Side chains at the surface of an arsenate reductase

A phenylalanine in a helix near the end of a Verrucomicrobiota arsenate reductase is the most distinctive residue of this site, and our 68-residue minibinder reaches it with all three of its helices. Every structure and binding outcome here comes from computation rather than experiment.

Target: MQTKMSSSATKPAFLFLCTGNSARSVLAEFLFRSLAGDRFRVESAGSHPTGRVNPHALSVLQNTYGIDASAARSKRIDELPHEPFAAVVTLCDSAAAHCPVWPYPAARAHWPFPDPAAVEGTAEEKEKAFRDVAQALEERFRRLLALPLENFFDRLRLEQELHRLAS

Starting binder: QFPPLTPRERRRVRRRIRRFIRAWRRARRRGESLEPFLPAFFRLVQAAAGSDEAWEFLQAEMRRVFSE

Backbone model:
């Protein structure tokens, strides 16, 4: 690990959490990494992971965004490095008190999104639900990345901006 | 949850924080990009995680400098 990582240049990490880590948080992980992976490490996890990434998430990432997410995994929060993160964003559509909690220091925010995996209908209707969430995530990420860089050095300021972006 | 820092380690981390702050401020005054400071900042975050005191010192210093 030490010799292979150029460890002096550890990128700050963003973490996206939802319950299952199969839909919203996978979309968020790969979209944000596509936009900002040169500056940030990006992770996702779930409180009750399903164990399988939803195929519609992979399809939307590939067909709409050209992102190969075949390496995506549905995983538990405790599988992640036990370290501070730059930010942790929960994506559950339930109240923030019922979302997964990250126990280490980070700027924290809750961005509720409807669960596209809960949509009933044809395959196309399900795919559209995933695409709609992906588009909303992308728009919000572009607003986040337009912030002055200085905001990312101040945990409280970043947290305030993340809260503002939730609406 | 992080291993606690000894008093000597805390003092060393605080000195590293002060050096970082000075370099960051200098770069900002000169209009230089602050992007190269992101990895160094998060190495300090990791180093300070073993002490609430060091952590709060880092956050307070960045907030003070950001408000300038």

That phenylalanine is the target's Phe153, surrounded by the binder's Phe20, Trp24, Leu34, Phe37, Leu38, Phe41 and Met62. The binder also lies across target loops around Pro12, Pro84 and Pro105. Each round makes changes to the best design so far, and they carry forward only if predicted binding improves.

With F42I, the complex is predicted to form less readily. Phe42, in the binder's second helix, rests against the target's Pro12 and Ala86, while the isoleucine variant cannot be placed reliably. Both side chains are hydrophobic, so the trouble may be shape: isoleucine branches right beside the backbone.

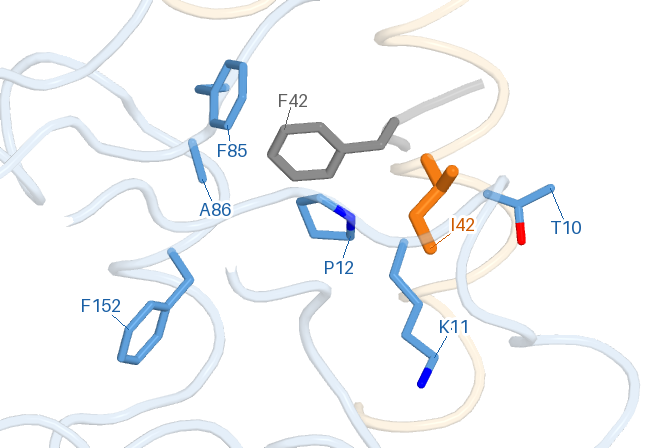
F42I near the target's Pro12 and Ala86, with the old side chain gray, the new one orange and target residues blue. Dashes in these pictures mark polar contacts in a single prediction; some don't hold up in repeat predictions, and the text doesn't count them.

As for F20L, E35L and F66V, the binder is expected to end up binding worse. Its Phe20 touches the target's Phe153, its Glu35 forms a salt bridge with the target's Arg39, and its Phe66 lies against the target's Glu150, Asn151 and Arg157. No dependable pose emerges, and the blame cannot be divided.

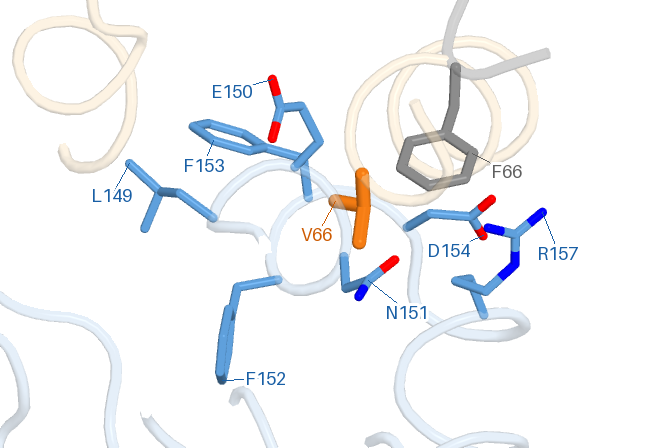
F66V near the target's Glu150, Asn151 and Arg157, with the variant laid onto the earlier pose.

Relative to the best design so far, R63W weakens the modelled interaction. Arg63, in the binder's third helix, only grazes the target's Asp154 and Leu156. The variant's position is uncertain, but a rigid, uncharged ring may suit this edge less than a flexible, positive chain.

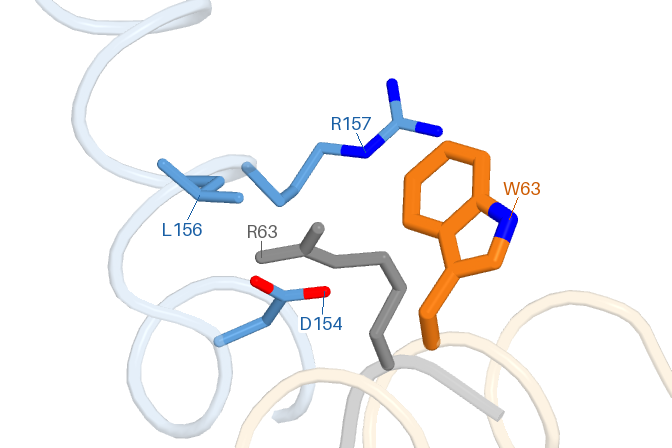
R63W beside the target's Asp154, Leu156 and Arg157.

Think of Q1F, F41L and R63K as a predicted downgrade. The binder's Gln1 brushes the target's Tyr104 and its Arg63 is similarly peripheral, whereas its Phe41 presses on the target's Phe153. Losing that ring is a plausible cause, though the changes come together and yield no trustworthy complex.

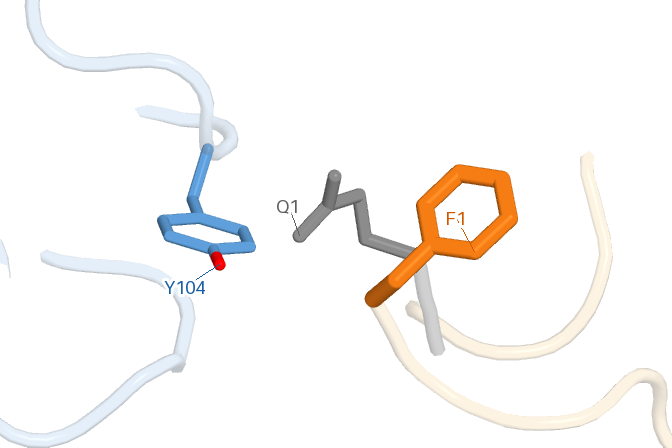
Q1F beside the target's Tyr104, with the variant laid onto the earlier pose.

F66D is a computed loss for binding. It removes the third-helix ring that covers the target's Glu150, Asn151 and Arg157, leaving the binder without a clear placement. Aspartate may be too short to replace that packing, and it brings negative charge near the target's Glu150 and Asp154.

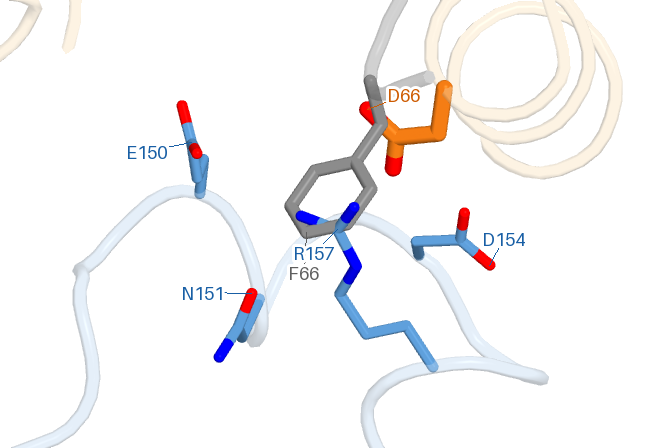
F66D among the target's Glu150, Asn151, Asp154 and Arg157.

With Q46R, the complex is predicted to form more readily. Gln46, in the binder's second helix, hardly reaches the target's Thr10 and Glu83. Arginine is longer and positively charged, and its new salt bridge to that glutamate probably explains the improvement. The change carries forward.

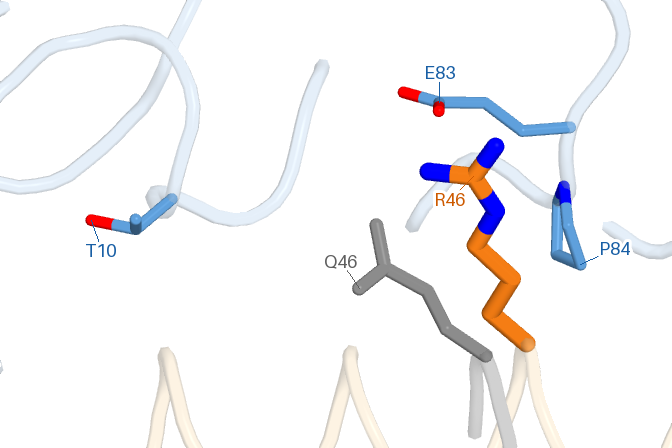
Q46R near the target's Thr10, Glu83 and Pro84.

As for F42A, the binder ends up with far better predicted binding, and this change stays too. Where phenylalanine met the target's Pro12 and Ala86, alanine nestles against Lys11 and Pro12 of the target. The binder's Ala49 and Trp55 also gain packing on the target's Pro84. A small side chain may let the second helix settle closer, which bulky, branched isoleucine would not allow.

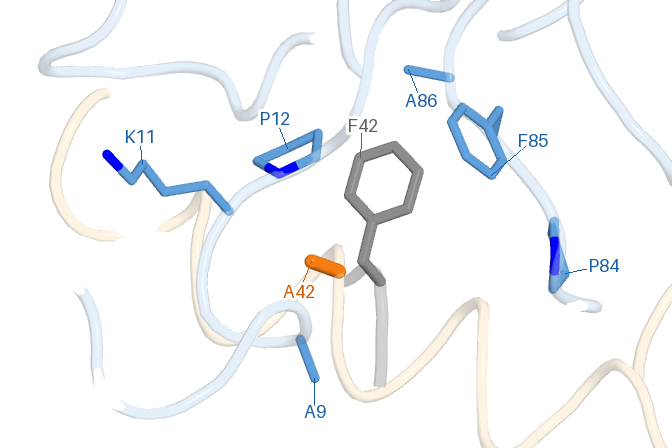
F42A near the target's Lys11, Pro12, Pro84 and Ala86.

Think of E35L, F37Y and A42S as a large downgrade in modelled binding. All lie in the binder's second helix. Leu35 keeps contact with the target's Arg39 and Leu149, Tyr37 still meets the target's Phe153, and Ser42 touches the target's Pro12 and hydrogen bonds to its Thr10 backbone, giving up the packing on its Lys11. These modest differences do not explain so large a drop.

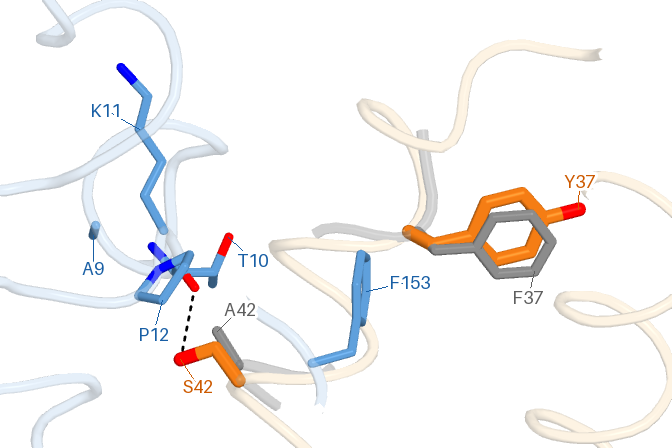
A42S and F37Y with the target's Thr10, Lys11, Pro12 and Phe153.

F20H is a large predicted loss for binding. Phe20, in the binder's first helix, leans on the target's Phe153, but histidine makes no lasting target contact. The binder's Phe37 also loses that ring, and its Phe66 shifts toward it, away from the target's Asn151 and Arg157. A smaller, more polar ring seems to unsettle the whole hydrophobic cluster.

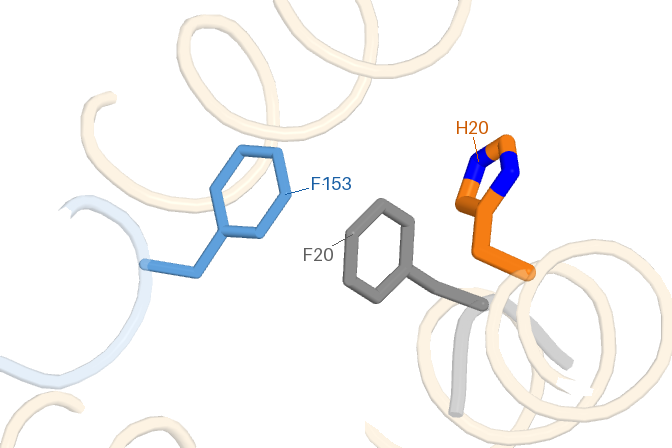
F20H beside the target's Phe153.

With F66K, the complex is expected to form less readily. Lysine keeps the ring's contacts with the target's Glu150 and Asp154, adding a salt bridge to the latter and a hydrogen bond to the target's Asn151. However, contact with the target's Arg157 disappears, perhaps through charge repulsion, and the binder's Trp55 leaves the target's Pro84. The new polar bonds apparently do not repay the lost packing.

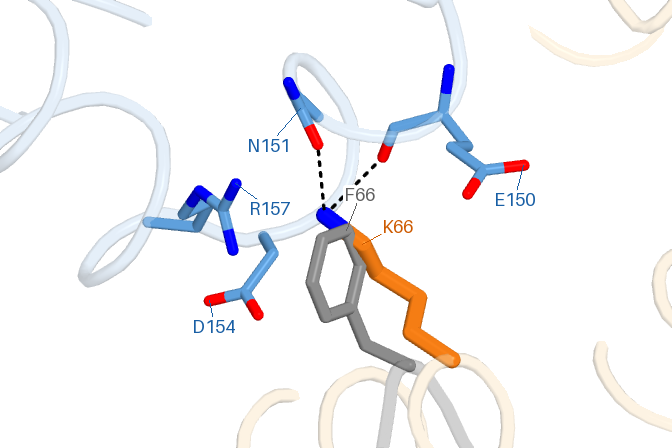
F66K among the target's Glu150, Asn151, Asp154 and Arg157.

As for Q1I, L38Y and A49M, predicted binding ends up far worse, with no reliable pose. The binder's Gln1 is marginal, but its Leu38 fits among the target's Pro12, Arg39, Leu149 and Phe153, and its Ala49 sits against the target's Pro84. Larger side chains could crowd either spot, though this round cannot say which.

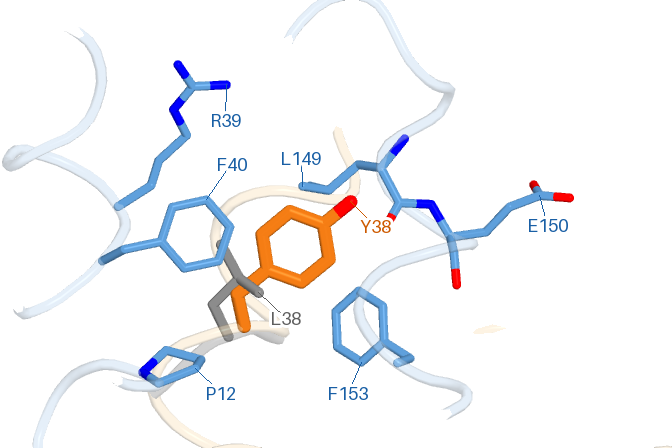
L38Y near the target's Pro12, Arg39, Leu149 and Phe153, with the variant laid onto the earlier pose.

Relative to the best design so far, F41Y makes the computed interaction weaker. This second-helix ring still lies against the target's Phe153 and now hydrogen bonds to its backbone, while the binder's Trp55 loses the target's Pro84. Burying a hydroxyl means stripping away its water, a cost the new bond may not cover.

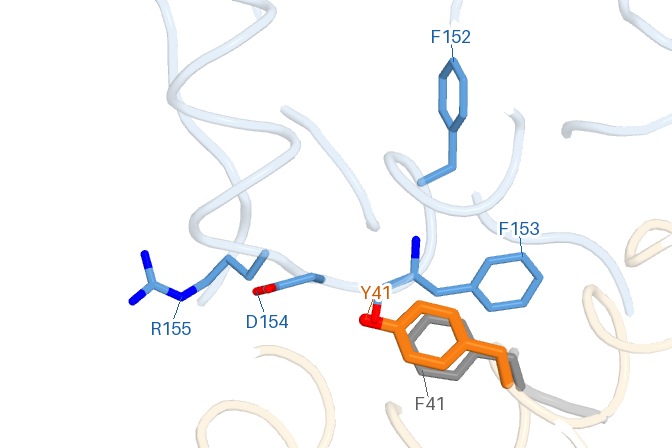
F41Y beside the target's Phe152, Phe153 and Asp154.

Think of R28K, W55F and F66E as a predicted upgrade, and all three carry forward. In the binder's first helix, Lys28 gives up arginine's salt bridge to the target's Glu150. In its third, Phe55 keeps the target's Pro105 but loses Pro84. The binder's Glu66 preserves much of the old ring's packing, hydrogen bonds to the target's Asn151 and forms a salt bridge with its Arg157, despite the like charge of its Asp154 nearby. Glutamate may reach where aspartate could not, but no change is isolated here.

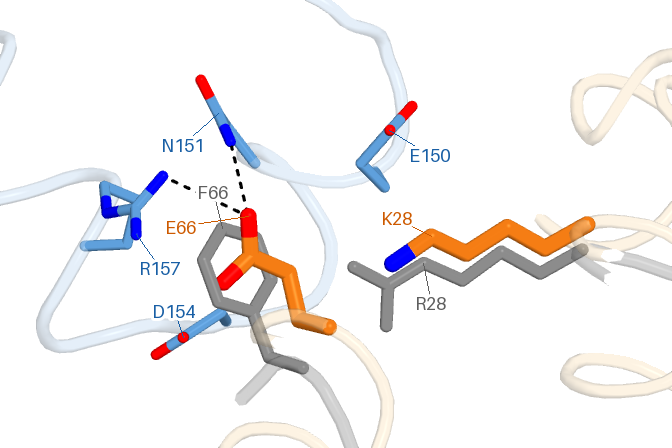
F66E and R28K with the target's Glu150, Asn151, Asp154 and Arg157.

R43T is neutral for predicted binding, so arginine stays. The binder's second-helix Arg43 lies along the target's Thr10, which the shorter threonine scarcely reaches. That contact appears to contribute little.

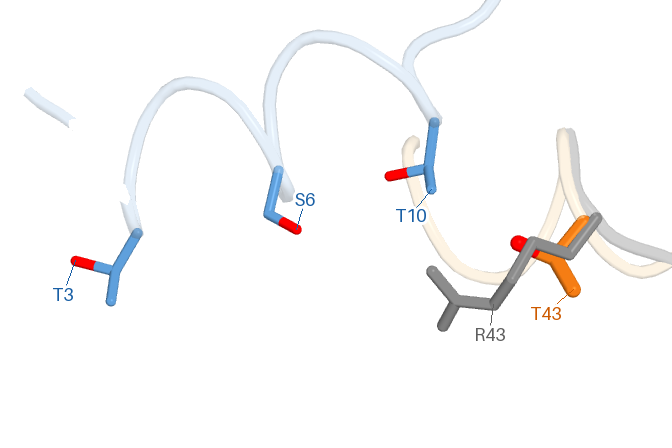
R43T near the target's Thr3, Ser6 and Thr10.

With W24L, F37L and E66A, the modelled complex forms less readily. Both leucines still meet the target's Phe153, but the binder's Leu24 lacks tryptophan's contact with the target's Glu150, and its Ala66 forfeits the bonds to the target's Asn151 and Arg157. The binder's Lys28 gains a salt bridge to that glutamate, apparently too little to offset the combined trimming.

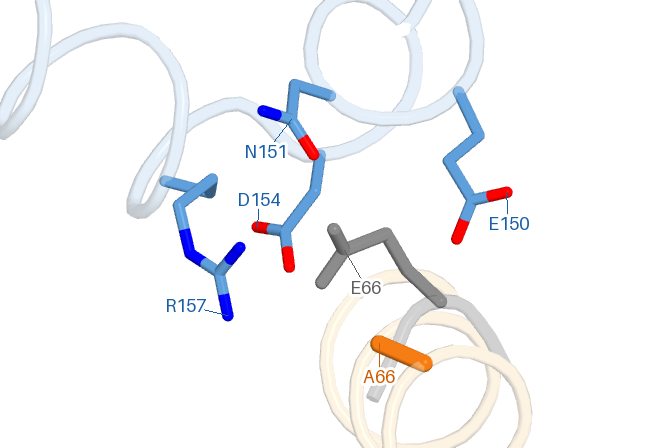
E66A among the target's Glu150, Asn151, Asp154 and Arg157.

As for A49V, the binder is expected to bind about as well as before, and alanine is retained. Either side chain rests on the target's Pro84. This second-helix position seems to have room for a little more bulk, though extra contacts from the binder's Arg46 and Gln59 bring no clear benefit.

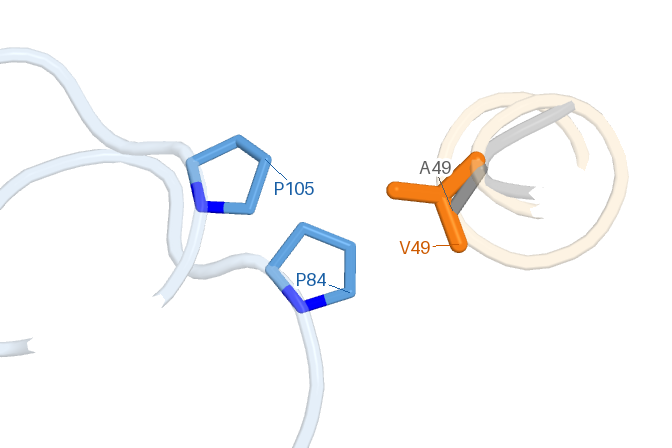
A49V near the target's Pro84 and Pro105.

Relative to the best design so far, F37L, R43N and R46D make the predicted interaction far weaker, leaving no convincing pose. The original residues contact the target's Phe153, Thr10 and Glu83, respectively. Charge reversal at binder position 46 is a natural suspect, since it would turn a salt bridge into repulsion, but the other changes may contribute.

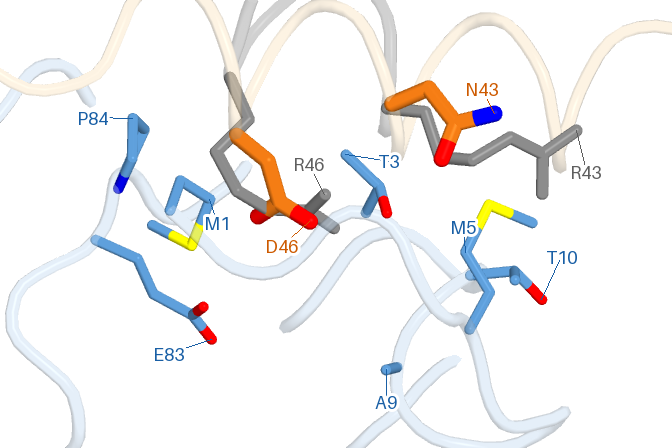
R46D and R43N near the target's Thr10, Glu83 and Pro84.

Think of P39L as a large downgrade in computed binding. Pro39, in the binder's second helix, only skims the target's Ser6 and Thr10, and the variant cannot be positioned with confidence. Contacts alone do not explain this. Proline may shape the helix, or leucine may crowd the target's loop.

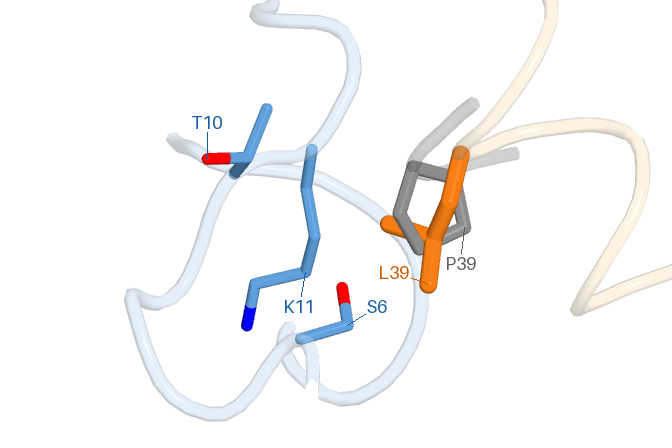
P39L near the target's Ser6, Thr10 and Lys11, with the variant laid onto the earlier pose.

E66P is a predicted loss for binding. Glutamate's packing and its bonds to the target's Asn151 and Arg157 vanish, and proline holds no stable contact in their place. Lacking a backbone amide hydrogen, it may also fray the end of the binder's third helix.

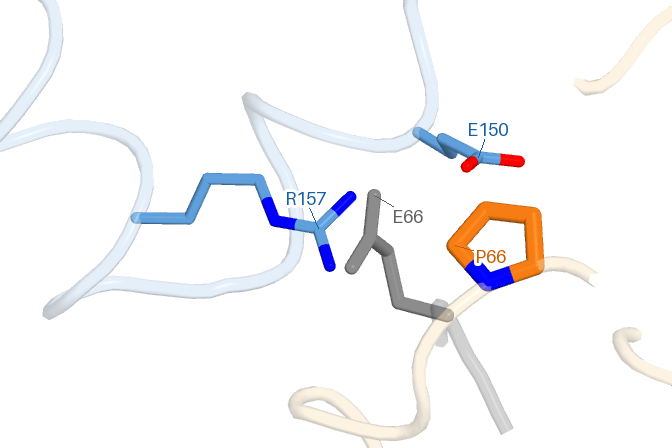
E66P near the target's Glu150 and Arg157, with the old binder laid onto the new pose.

The best design overall combines R28K, F42A, Q46R, W55F and F66E. Its interface is modelled with confidence, and it is predicted to bind far better than the start.

Final binder: QFPPLTPRERRRVRRRIRRFIRAWRRAKRRGESLEPFLPAFARLVRAAAGSDEAFEFLQAEMRRVESE

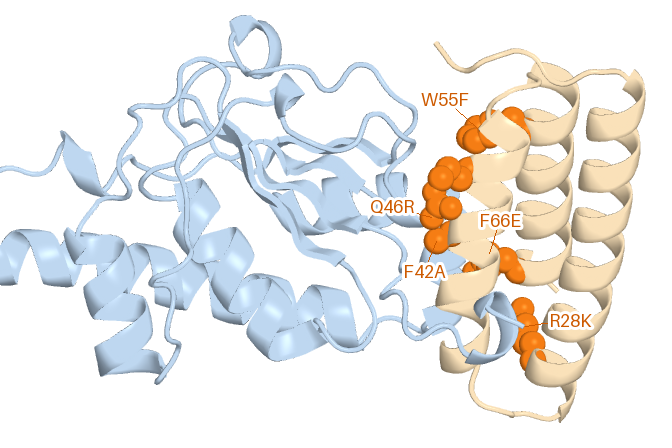
The whole final complex, with the target pale blue, the binder pale orange and side chains that differ from the start as orange spheres.

The predictions favor a hydrophobic cup around the target's Phe153, built from the binder's Phe20, Trp24, Leu34, Phe37, Leu38, Phe41 and Met62. Phenylalanine does better at binder positions 20 and 41 than the more polar rings tried. Against the target's loops, they favor a small alanine at binder position 42, arginine at 46 to pair with the target's Glu83, and alanine or valine at 49, while the binder's Phe2 and Phe55 cover the target's Pro105. Glutamate at binder position 66, reaching the target's Asn151 and Arg157, belongs to the best combination, although its separate contribution is untested.

On the binder, the predictions argue against bulk at position 42, replacing Pro39 with leucine, and aspartate, lysine or proline at 66. Less directly, they also warn against a larger residue at 38 or a negative charge at 46. An added hydrogen bond or salt bridge is not enough by itself: the favored designs fit their polar contacts around close, undisturbed hydrophobic packing.